Fitting a minibinder to a DUF177 protein

The surface this binder covers, on a DUF177 domain-containing protein from Desulfovibrio, is built from helices, strands and loops. It combines a hydrophobic patch, loops with exposed backbone, and a cluster of acidic side chains. The binder is a helical miniprotein of 68 residues.

Target sequence: MQNYRISLNDLPPEGREFHLDDQAIWQNSIKEFGMDCRVTKPLSASIYVLPTEGGWLVRGTLTGEVALPCSRCAEDAPAVVNSRFEDFEEQPESDELDSPGVHTPAMPEEDTASRLVFVNNAPMLDLAAICWEELMLALPVTPLCNTTCKGLCPNCGTNLNEGLCACEHEEVDPRMAVLRGLTLHKN

Starting binder: VSEADREFREFVEIALEDGNVYEILRALFRLDGFGFTREEYEALRSRLSERQASLVERVYRRYLRRNQ

Predicted complex (target, then binder):
Amino acid sequence: MQNYRISLNDLPPEGREFHLDDQAIWQNSIKEFGMDCRVTKPLSASIYVLPTEGGWLVRGTLTGEVALPCSRCAEDAPAVVNSRFEDFEEQPESDELDSPGVHTPAMPEEDTASRLVFVNNAPMLDLAAICWEELMLALPVTPLCNTTCKGLCPNCGTNLNEGLCACEHEEVDPRMAVLRGLTLHKN
Amino acid sequence: VSEADREFREFVEIALEDGNVYEILRALFRLDGFGFTREEYEALRSRLSERQASLVERVYRRYLRRNQ
Repeated sequence: MQNYRISLNDLPPEGREFHLDDQAIWQNSIKEFGMDCRVTKPLSASIYVLPTEGGWLVRGTLTGEVALPCSRCAEDAPAVVNSRFEDFEEQPESDELDSPGVHTPAMPEEDTASRLVFVNNAPMLDLAAICWEELMLALPVTPLCNTTCKGLCPNCGTNLNEGLCACEHEEVDPRMAVLRGLTLHKN
Repeated sequence: VSEADREFREFVEIALEDGNVYEILRALFRLDGFGFTREEYEALRSRLSERQASLVERVYRRYLRRNQ
């Protein structure tokens, strides 16, 4: 596996840009977490990390395409991934860093979002973890195969994009139903 | 509880049984306006593996930060 963990202490003062297109970054996590998600155009990330006062600016983009189950009919829904993100990773106080070989610092509610990893008190950034988390954040909450998807019949499960079901689906005036039936059958 | 809330909670139960972290996150993102209690979140979290729970919490917290 390529080097996805970088040392933040080794960054130049102008920052550094990282390009990540190793599909194992996403495919391993899709498999591990059992996602019903298929990559249809290769995912690619560009991540820029800049040392700043009190921490690091992390800016990037993620592009590609995946297929997800449509929220209405369960057929493949294409989801174009074209996201931009910018976050600031705050350097914690030194007493929170003084545990050799310990990874995650103590977690107040806001610190649970921290992407920093510590190895022998050295701050590291796991770019693969960022790529994976950014994909999760970029996916649509309600994927649709198209904007006009009619979905499934809630009674029988028929895909309404492909036809009508036999379930009740017509609002009928009782007098119109009688006239319609009598006209068609008696005459 | 509304019909949508009931259907949504059933969806979360199915996602938990399948271990599908993305569906759990989608459920959480949809609940942003419905007020998922801390107790309900802790109950959900206790049914996840440590790796699943860590991922869900990290992604959901970042989602909240970016949307407010």

At the start, the binder's second helix lies against target Phe33, Met35, Met136 and the loop around Val141. Its fourth helix crosses target Trp132 and Leu137 and offers arginines to Glu32, Asp87, Glu89, Glu133 and Glu134.

Every structure and outcome here is computed, and none has been confirmed by experiment. Each design is made from the current lead, initially the starting binder, and its replacements carry forward only if it improves on that lead.

Does Tyr22→Phe/Arg26→Gly improve binding to the target?

Prediction: No, it is a step back. Binder Tyr22 rests against target Met35, Leu68, Met136 and Leu139 and hydrogen-bonds to the Pro140 backbone, while binder Arg26 bonds to target Ser71 and the Val141 backbone. Afterwards the binder shifts, Phe22 only grazes target Phe33, and Gly26 has no lasting contact. Losing both attachments to the Val141 loop probably explains the decline.

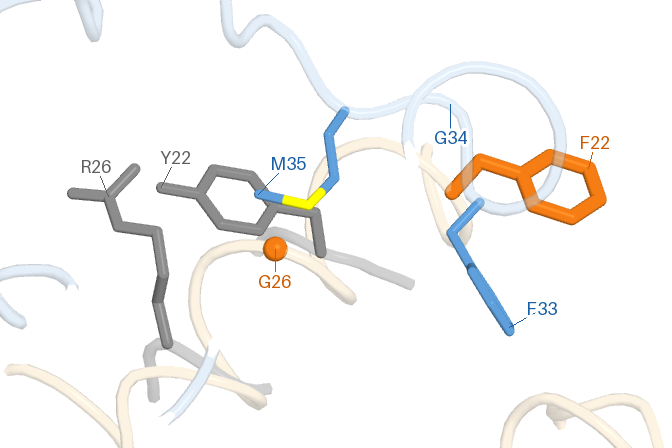
Tyr22→Phe/Arg26→Gly near target Phe33, Gly34 and Met35, with the old binder overlaid on the new pose, old side chains gray, new ones orange and target residues blue. Dashes in these pictures mark polar contacts in a single prediction; some don't hold up in repeat predictions, and the text doesn't count them.

Is Tyr22→Leu/Ala27→Thr/Arg62→Tyr at least as good as the current lead?

Prediction: No, it falls far short. Binder Arg62 forms salt bridges with target Asp87 and Glu89, which a neutral tyrosine cannot do, and leucine removes the ring at position 22. Binder Ala27 has no regular partner to lose. The variant cannot be placed reliably, so any explanation rests on the old contacts.

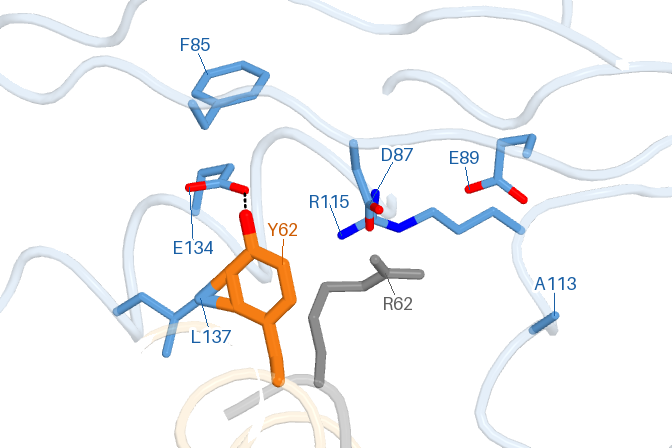
Arg62→Tyr beside target Asp87, Glu89 and Arg115.

Is binding tighter, looser or the same with Asn20→Gly/Tyr22→Arg/Arg58→Glu?

Prediction: Much looser. No dependable pose emerges, but charge suggests two causes. Binder Arg22 would face a hydrophobic patch, and Glu58 would put an acid beside target Glu133, formerly its position's salt-bridge partner. Binder Asn20 only skims the target in the lead.

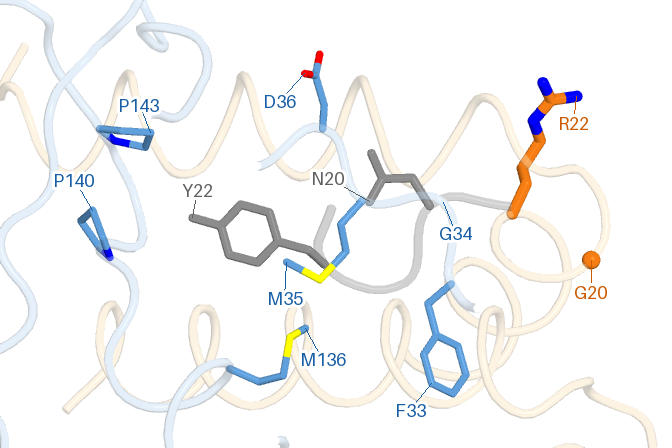
Tyr22→Arg/Asn20→Gly overlaid on the earlier pose, near target Phe33, Met35 and Met136.

Would Leu25→Val/Arg30→Tyr/Arg62→Glu be preferred over the current lead?

Prediction: No, the lead binds far better. Binder Leu25 and Arg30 lean on target Met136 and Val141 respectively, and both contacts may suffer. The new geometry is uncertain, but the likeliest problem is a negative binder Glu62 facing target Asp87 and Glu89.

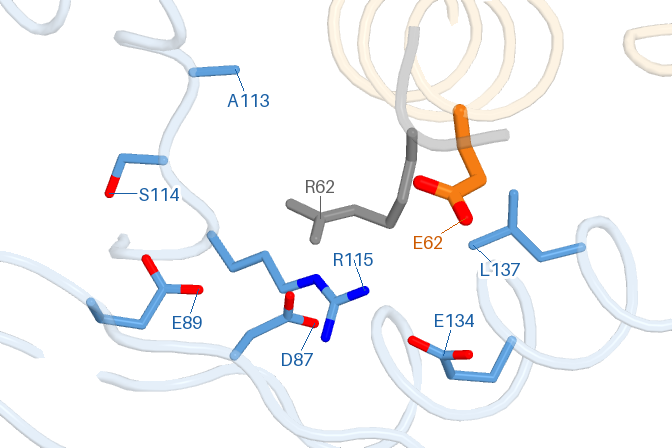
Arg62→Glu with target Asp87, Glu89 and Glu134.

Does Asn20→Arg/Leu25→Ser/Arg26→Asp retain less affinity than the current lead?

Prediction: Yes, much less. The binder finds no convincing placement. A small, polar Ser25 would cover target Met136 poorly, and Asp26 lacks the reach and hydrogen-bond donors that arginine brings to target Ser71 and Val141. The effect of binder Arg20 is unclear.

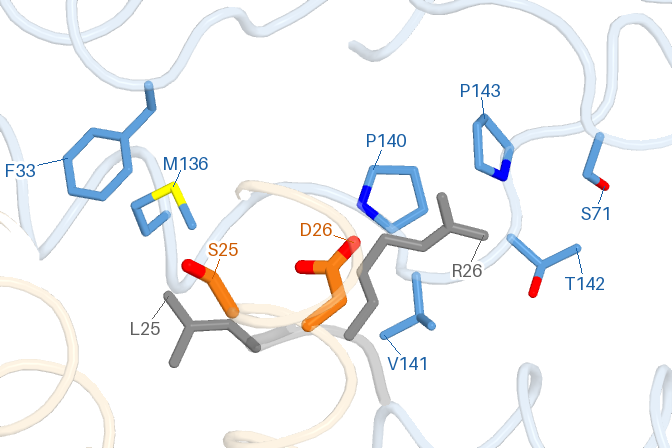
Arg26→Asp/Leu25→Ser near target Ser71, Met136 and Val141.

Is Glu57→Asn/Arg62→Lys/Tyr63→Ile an improvement?

Prediction: No, it is a large regression. In the lead, binder Glu57 meets target Thr112 and binder Tyr63 brushes target Leu137. Lysine keeps the charge at 62, but may be unable to span target Asp87, Glu89 and the Ala113 backbone as arginine's broad tip does. With three replacements and no trustworthy pose, that remains an inference.

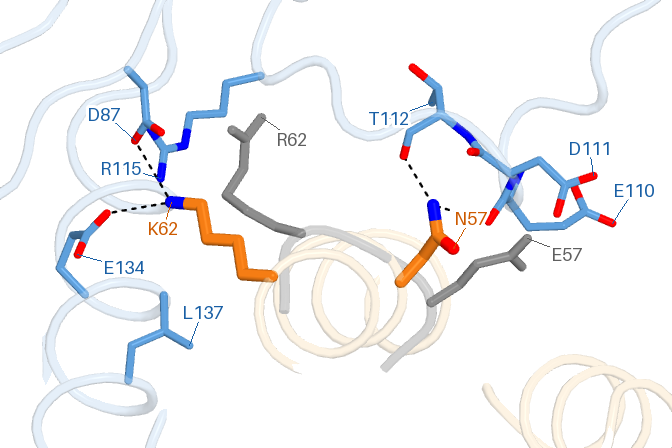
Arg62→Lys/Glu57→Asn with target Asp87, Thr112 and Arg115.

Does Val59→Ser/Arg66→His clear the bar set by the current lead?

Prediction: No, it misses by a wide margin. Binder Val59 nestles among target Glu133, Met136 and Leu137, and binder Arg66 pairs with target Asp87 and Glu134. The new complex is unresolved, but serine presumably gives up hydrophobic contact, while the shorter, mostly neutral histidine is a poor partner for acids.

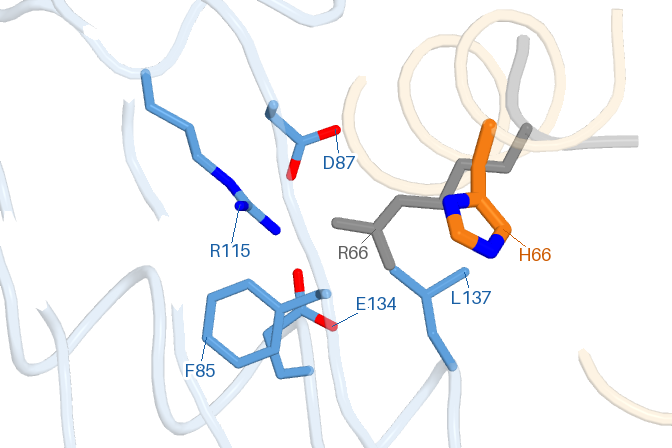
Arg66→His overlaid on the earlier pose, near target Asp87 and Glu134.

What is the verdict on Arg65→Lys/Arg66→Lys: tighter, looser or the same?

Prediction: Looser. Binder Lys65 gains a salt bridge to target Asp111, but position 66 loses its bridges to Asp87 and Glu134. The binder also moves: its Tyr22 trades target Leu68 and Pro140 for Phe33, and its Arg26 stops resting on target Val141. Preserving charge does not preserve the contacts here.

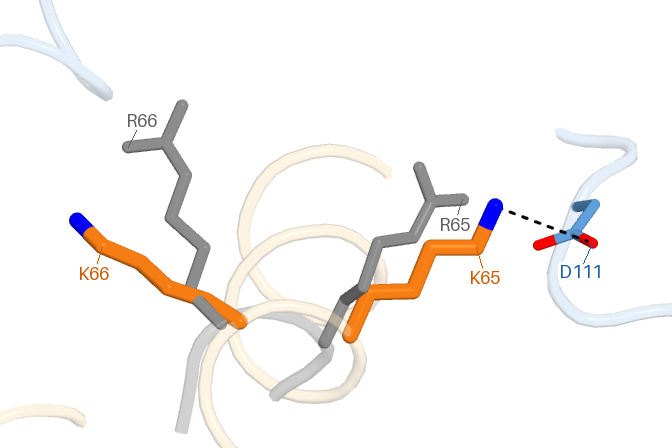
Arg66→Lys/Arg65→Lys near target Asp111, with the old binder overlaid on the new pose.

Would Tyr22→Leu/Arg47→Tyr/Arg51→Lys engage the target better than the current lead?

Prediction: No, the lead binds better. Binder Lys51 keeps the salt bridge to target Glu32, and position 47 stays out of the interface, so suspicion falls on Leu22. In a shifted pose it touches target Phe33 and Met35, giving up Leu68, Met136, Leu139 and Pro140. Binder Arg26 also loses its hydrogen bond to target Ser71, though binder Arg61 gains one to Thr112.

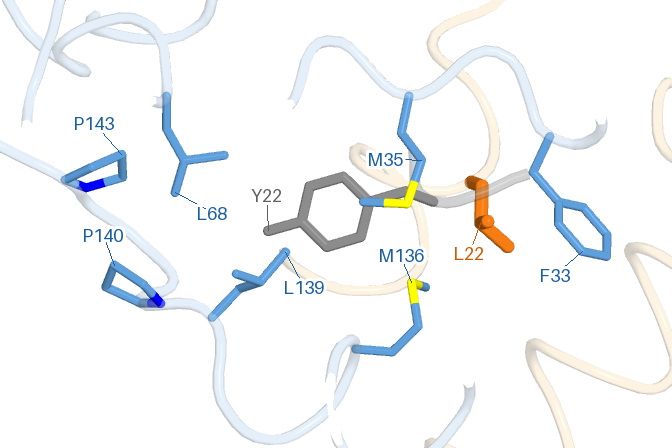
Tyr22→Leu among target Phe33, Met35, Met136 and Leu139.

Does Leu55→Phe/Arg66→Thr hold less affinity than the current lead?

Prediction: Yes, far less. Binder Leu55 fits against target Phe33 and Trp132, where a bulkier ring may crowd its neighbors. Binder Thr66 cannot form the salt bridges to target Asp87 and Glu134. The modelled placement is too uncertain to confirm either idea.

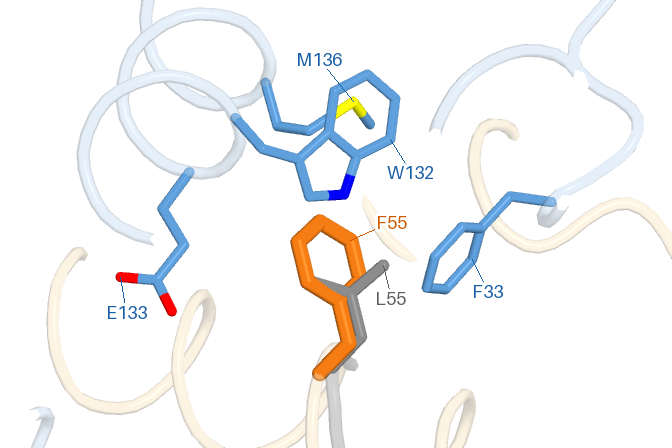
Leu55→Phe beside target Phe33 and Trp132.

Does Tyr22→Phe/Phe36→Leu represent an improvement in binding?

Prediction: Yes, and it becomes the current lead. Binder Phe22 gives up target Leu68 and the Pro140 hydrogen bond, but keeps Met35, Met136 and Leu139 and adds Asp36. Binder position 36, in a loop, has no stable target contact before or after.

The pose adjusts, bringing binder Val59, Tyr63 and Arg65 to target Trp132, Leu137 and Asp87 respectively, while binder Arg26, Gln52 and Val59 let go of target Ser71, Phe33 and Met136. Neither replacement can take sole credit, but Phe22 can evidently be accommodated, which points to Gly26 as the first design's likely problem.

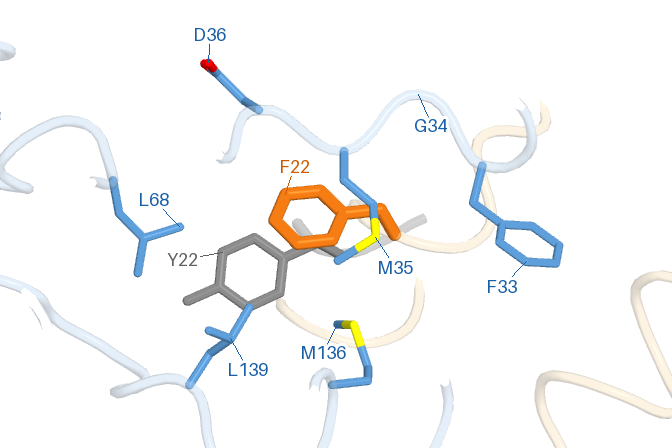
Tyr22→Phe among target Met35, Asp36, Met136 and Leu139.

Does Arg26→Phe/Arg62→Phe at least match the new lead?

Prediction: No, it falls far below. Binder Arg26 now hydrogen-bonds to the backbone of target Pro140 and Val141, and binder Arg62 still bridges target Asp87 and Glu89. Phenylalanine can do neither job, which may be why no credible pose appears.

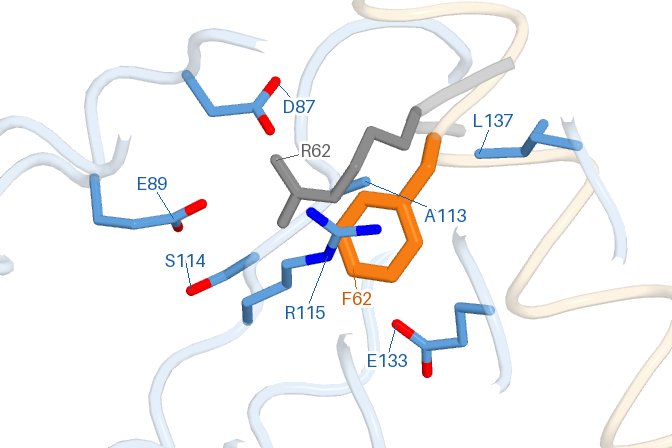
Arg62→Phe near target Asp87, Glu89 and Leu137.

Does Glu42→Asp/Glu57→Pro/Arg66→Tyr make binding tighter, looser or no different?

Prediction: Much looser. In the lead, binder Glu42 grazes target Met107 and binder Glu57 sits against target Pro108. The variant's placement is unreliable, but proline could disrupt the binder's fourth helix, and Tyr66 has no charge to offer target Asp87 and Glu134.

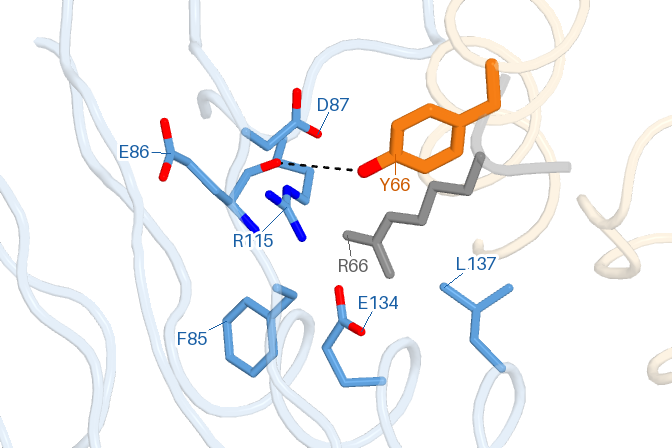
Arg66→Tyr with target Phe85, Asp87 and Glu134.

Would Gln52→Glu/Glu57→Leu/Arg61→Ala be chosen over the current lead?

Prediction: Yes, it binds better and takes over as lead. Binder positions 57 and 61 lose their contact with target Pro108, and none of the new side chains engages the target consistently. Elsewhere, binder Asn20 gains a hydrogen bond to the target's Phe33 backbone. Leucine and alanine suit helices and might steady the fourth one, but the contacts do not clearly explain the gain.

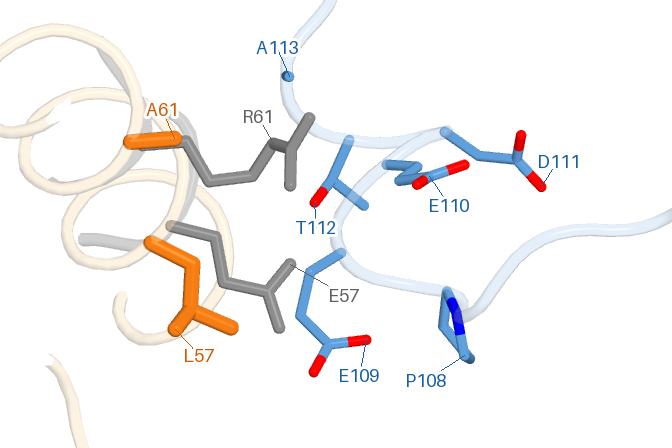
Arg61→Ala/Glu57→Leu beside the target stretch from Pro108 to Ala113.

Does Arg26→Leu/Phe29→Lys leave less affinity than the current lead has?

Prediction: Yes, it leaves less. Binder position 29 trades a hydrophobic contact with target Met136 for hydrogen bonds to the backbone of Met136, Leu137 and Leu139, plus contact with Val141. Binder Leu26, however, loses the hold on target Pro140 and Val141. The new bonds apparently do not repay those losses, perhaps because burying a lysine is costly.

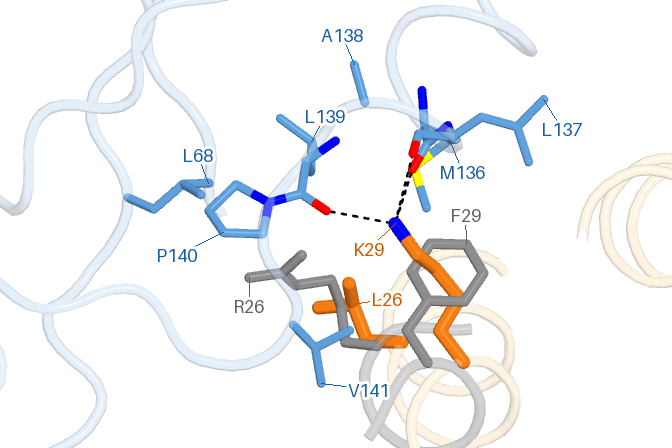
Phe29→Lys/Arg26→Leu along target Met136 to Val141.

Does Phe22→Leu/Arg51→Lys improve on the current lead?

Prediction: No, it is a regression. Binder Lys51 again pairs with target Glu32, and binder Leu22 keeps target Met35, Met136 and Leu139 but misses Asp36. The pose shifts, and despite some new contacts elsewhere, binder Asn20 loses its bonds to the target's Phe33 and Gly34 backbone and binder Val21 leaves target Trp132. A ring at 22 may help seat this whole region, although Lys51 could share the blame.

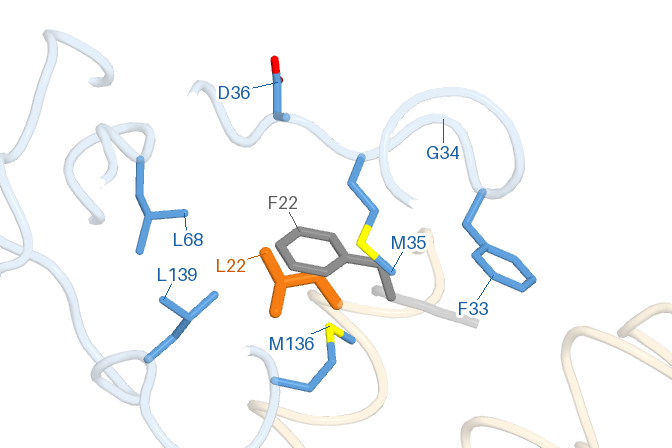
Phe22→Leu among target Met35, Asp36, Met136 and Leu139.

Is Asn20→Lys/Arg26→Leu/Arg66→Thr at least the equal of the current lead?

Prediction: No, it is far weaker. These positions tie the binder to three parts of the target: the Phe33 and Gly34 backbone, the Pro140 and Val141 backbone, and the acids Asp87 and Glu134. No well-defined pose results, plausibly because all three attachments are disturbed at once.

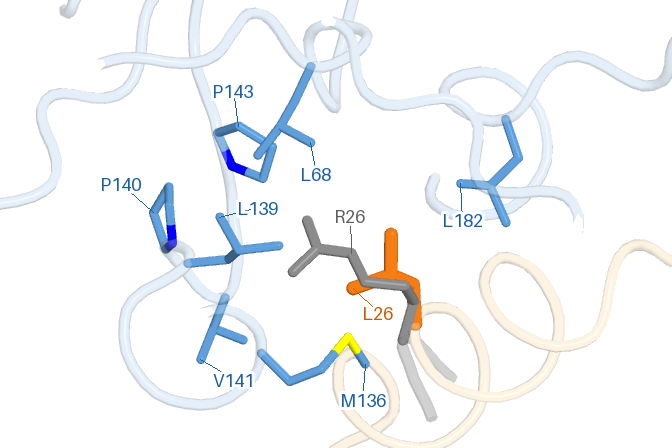
Arg26→Leu near target Pro140, Val141 and Pro143.

The best design overall carries Tyr22→Phe/Phe36→Leu/Gln52→Glu/Glu57→Leu/Arg61→Ala. It is predicted to bind far better than the starting binder, with a confidently modelled interface.

Final binder: VSEADREFREFVEIALEDGNVFEILRALFRLDGFGLTREEYEALRSRLSEREASLVLRVYARYLRRNQ

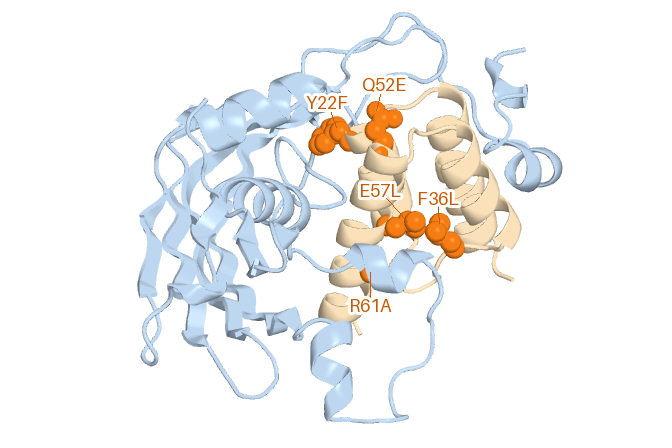
The final complex, with the target pale blue, the binder pale orange and the side chains that differ from the start as orange spheres.

So what does this target want? Replacements always come in groups here, so lessons about single positions are inferences. The predictions favor a hydrophobic center, with binder Val21, Phe22, Leu25, Phe29, Leu55, Val59 and Tyr63 covering target Phe33, Met35, Trp132, Met136, Leu137 and Leu139. Binder position 22 does best with an aromatic ring, and its hydroxyl appears dispensable.

Around that center, they favor polar side chains with the right reach. Binder Asn20 and Arg26 hold exposed target backbone. Binder Arg51 and Arg58 pair with target Glu32 and Glu133, while binder Arg62 and Arg66 engage the cluster of Asp87, Glu89 and Glu134, despite the target's nearby Arg115. Every design that replaces Arg26, Arg62 or Arg66 is predicted to bind worse, even with lysine at 62 or 66.

The predictions therefore favor keeping those arginines and avoiding acids opposite the target's acids, serine in the hydrophobic center, leucine or arginine at 22, and proline in the fourth helix. The room for change seems to lie at binder positions 36, 52, 57 and 61, outside the final interface.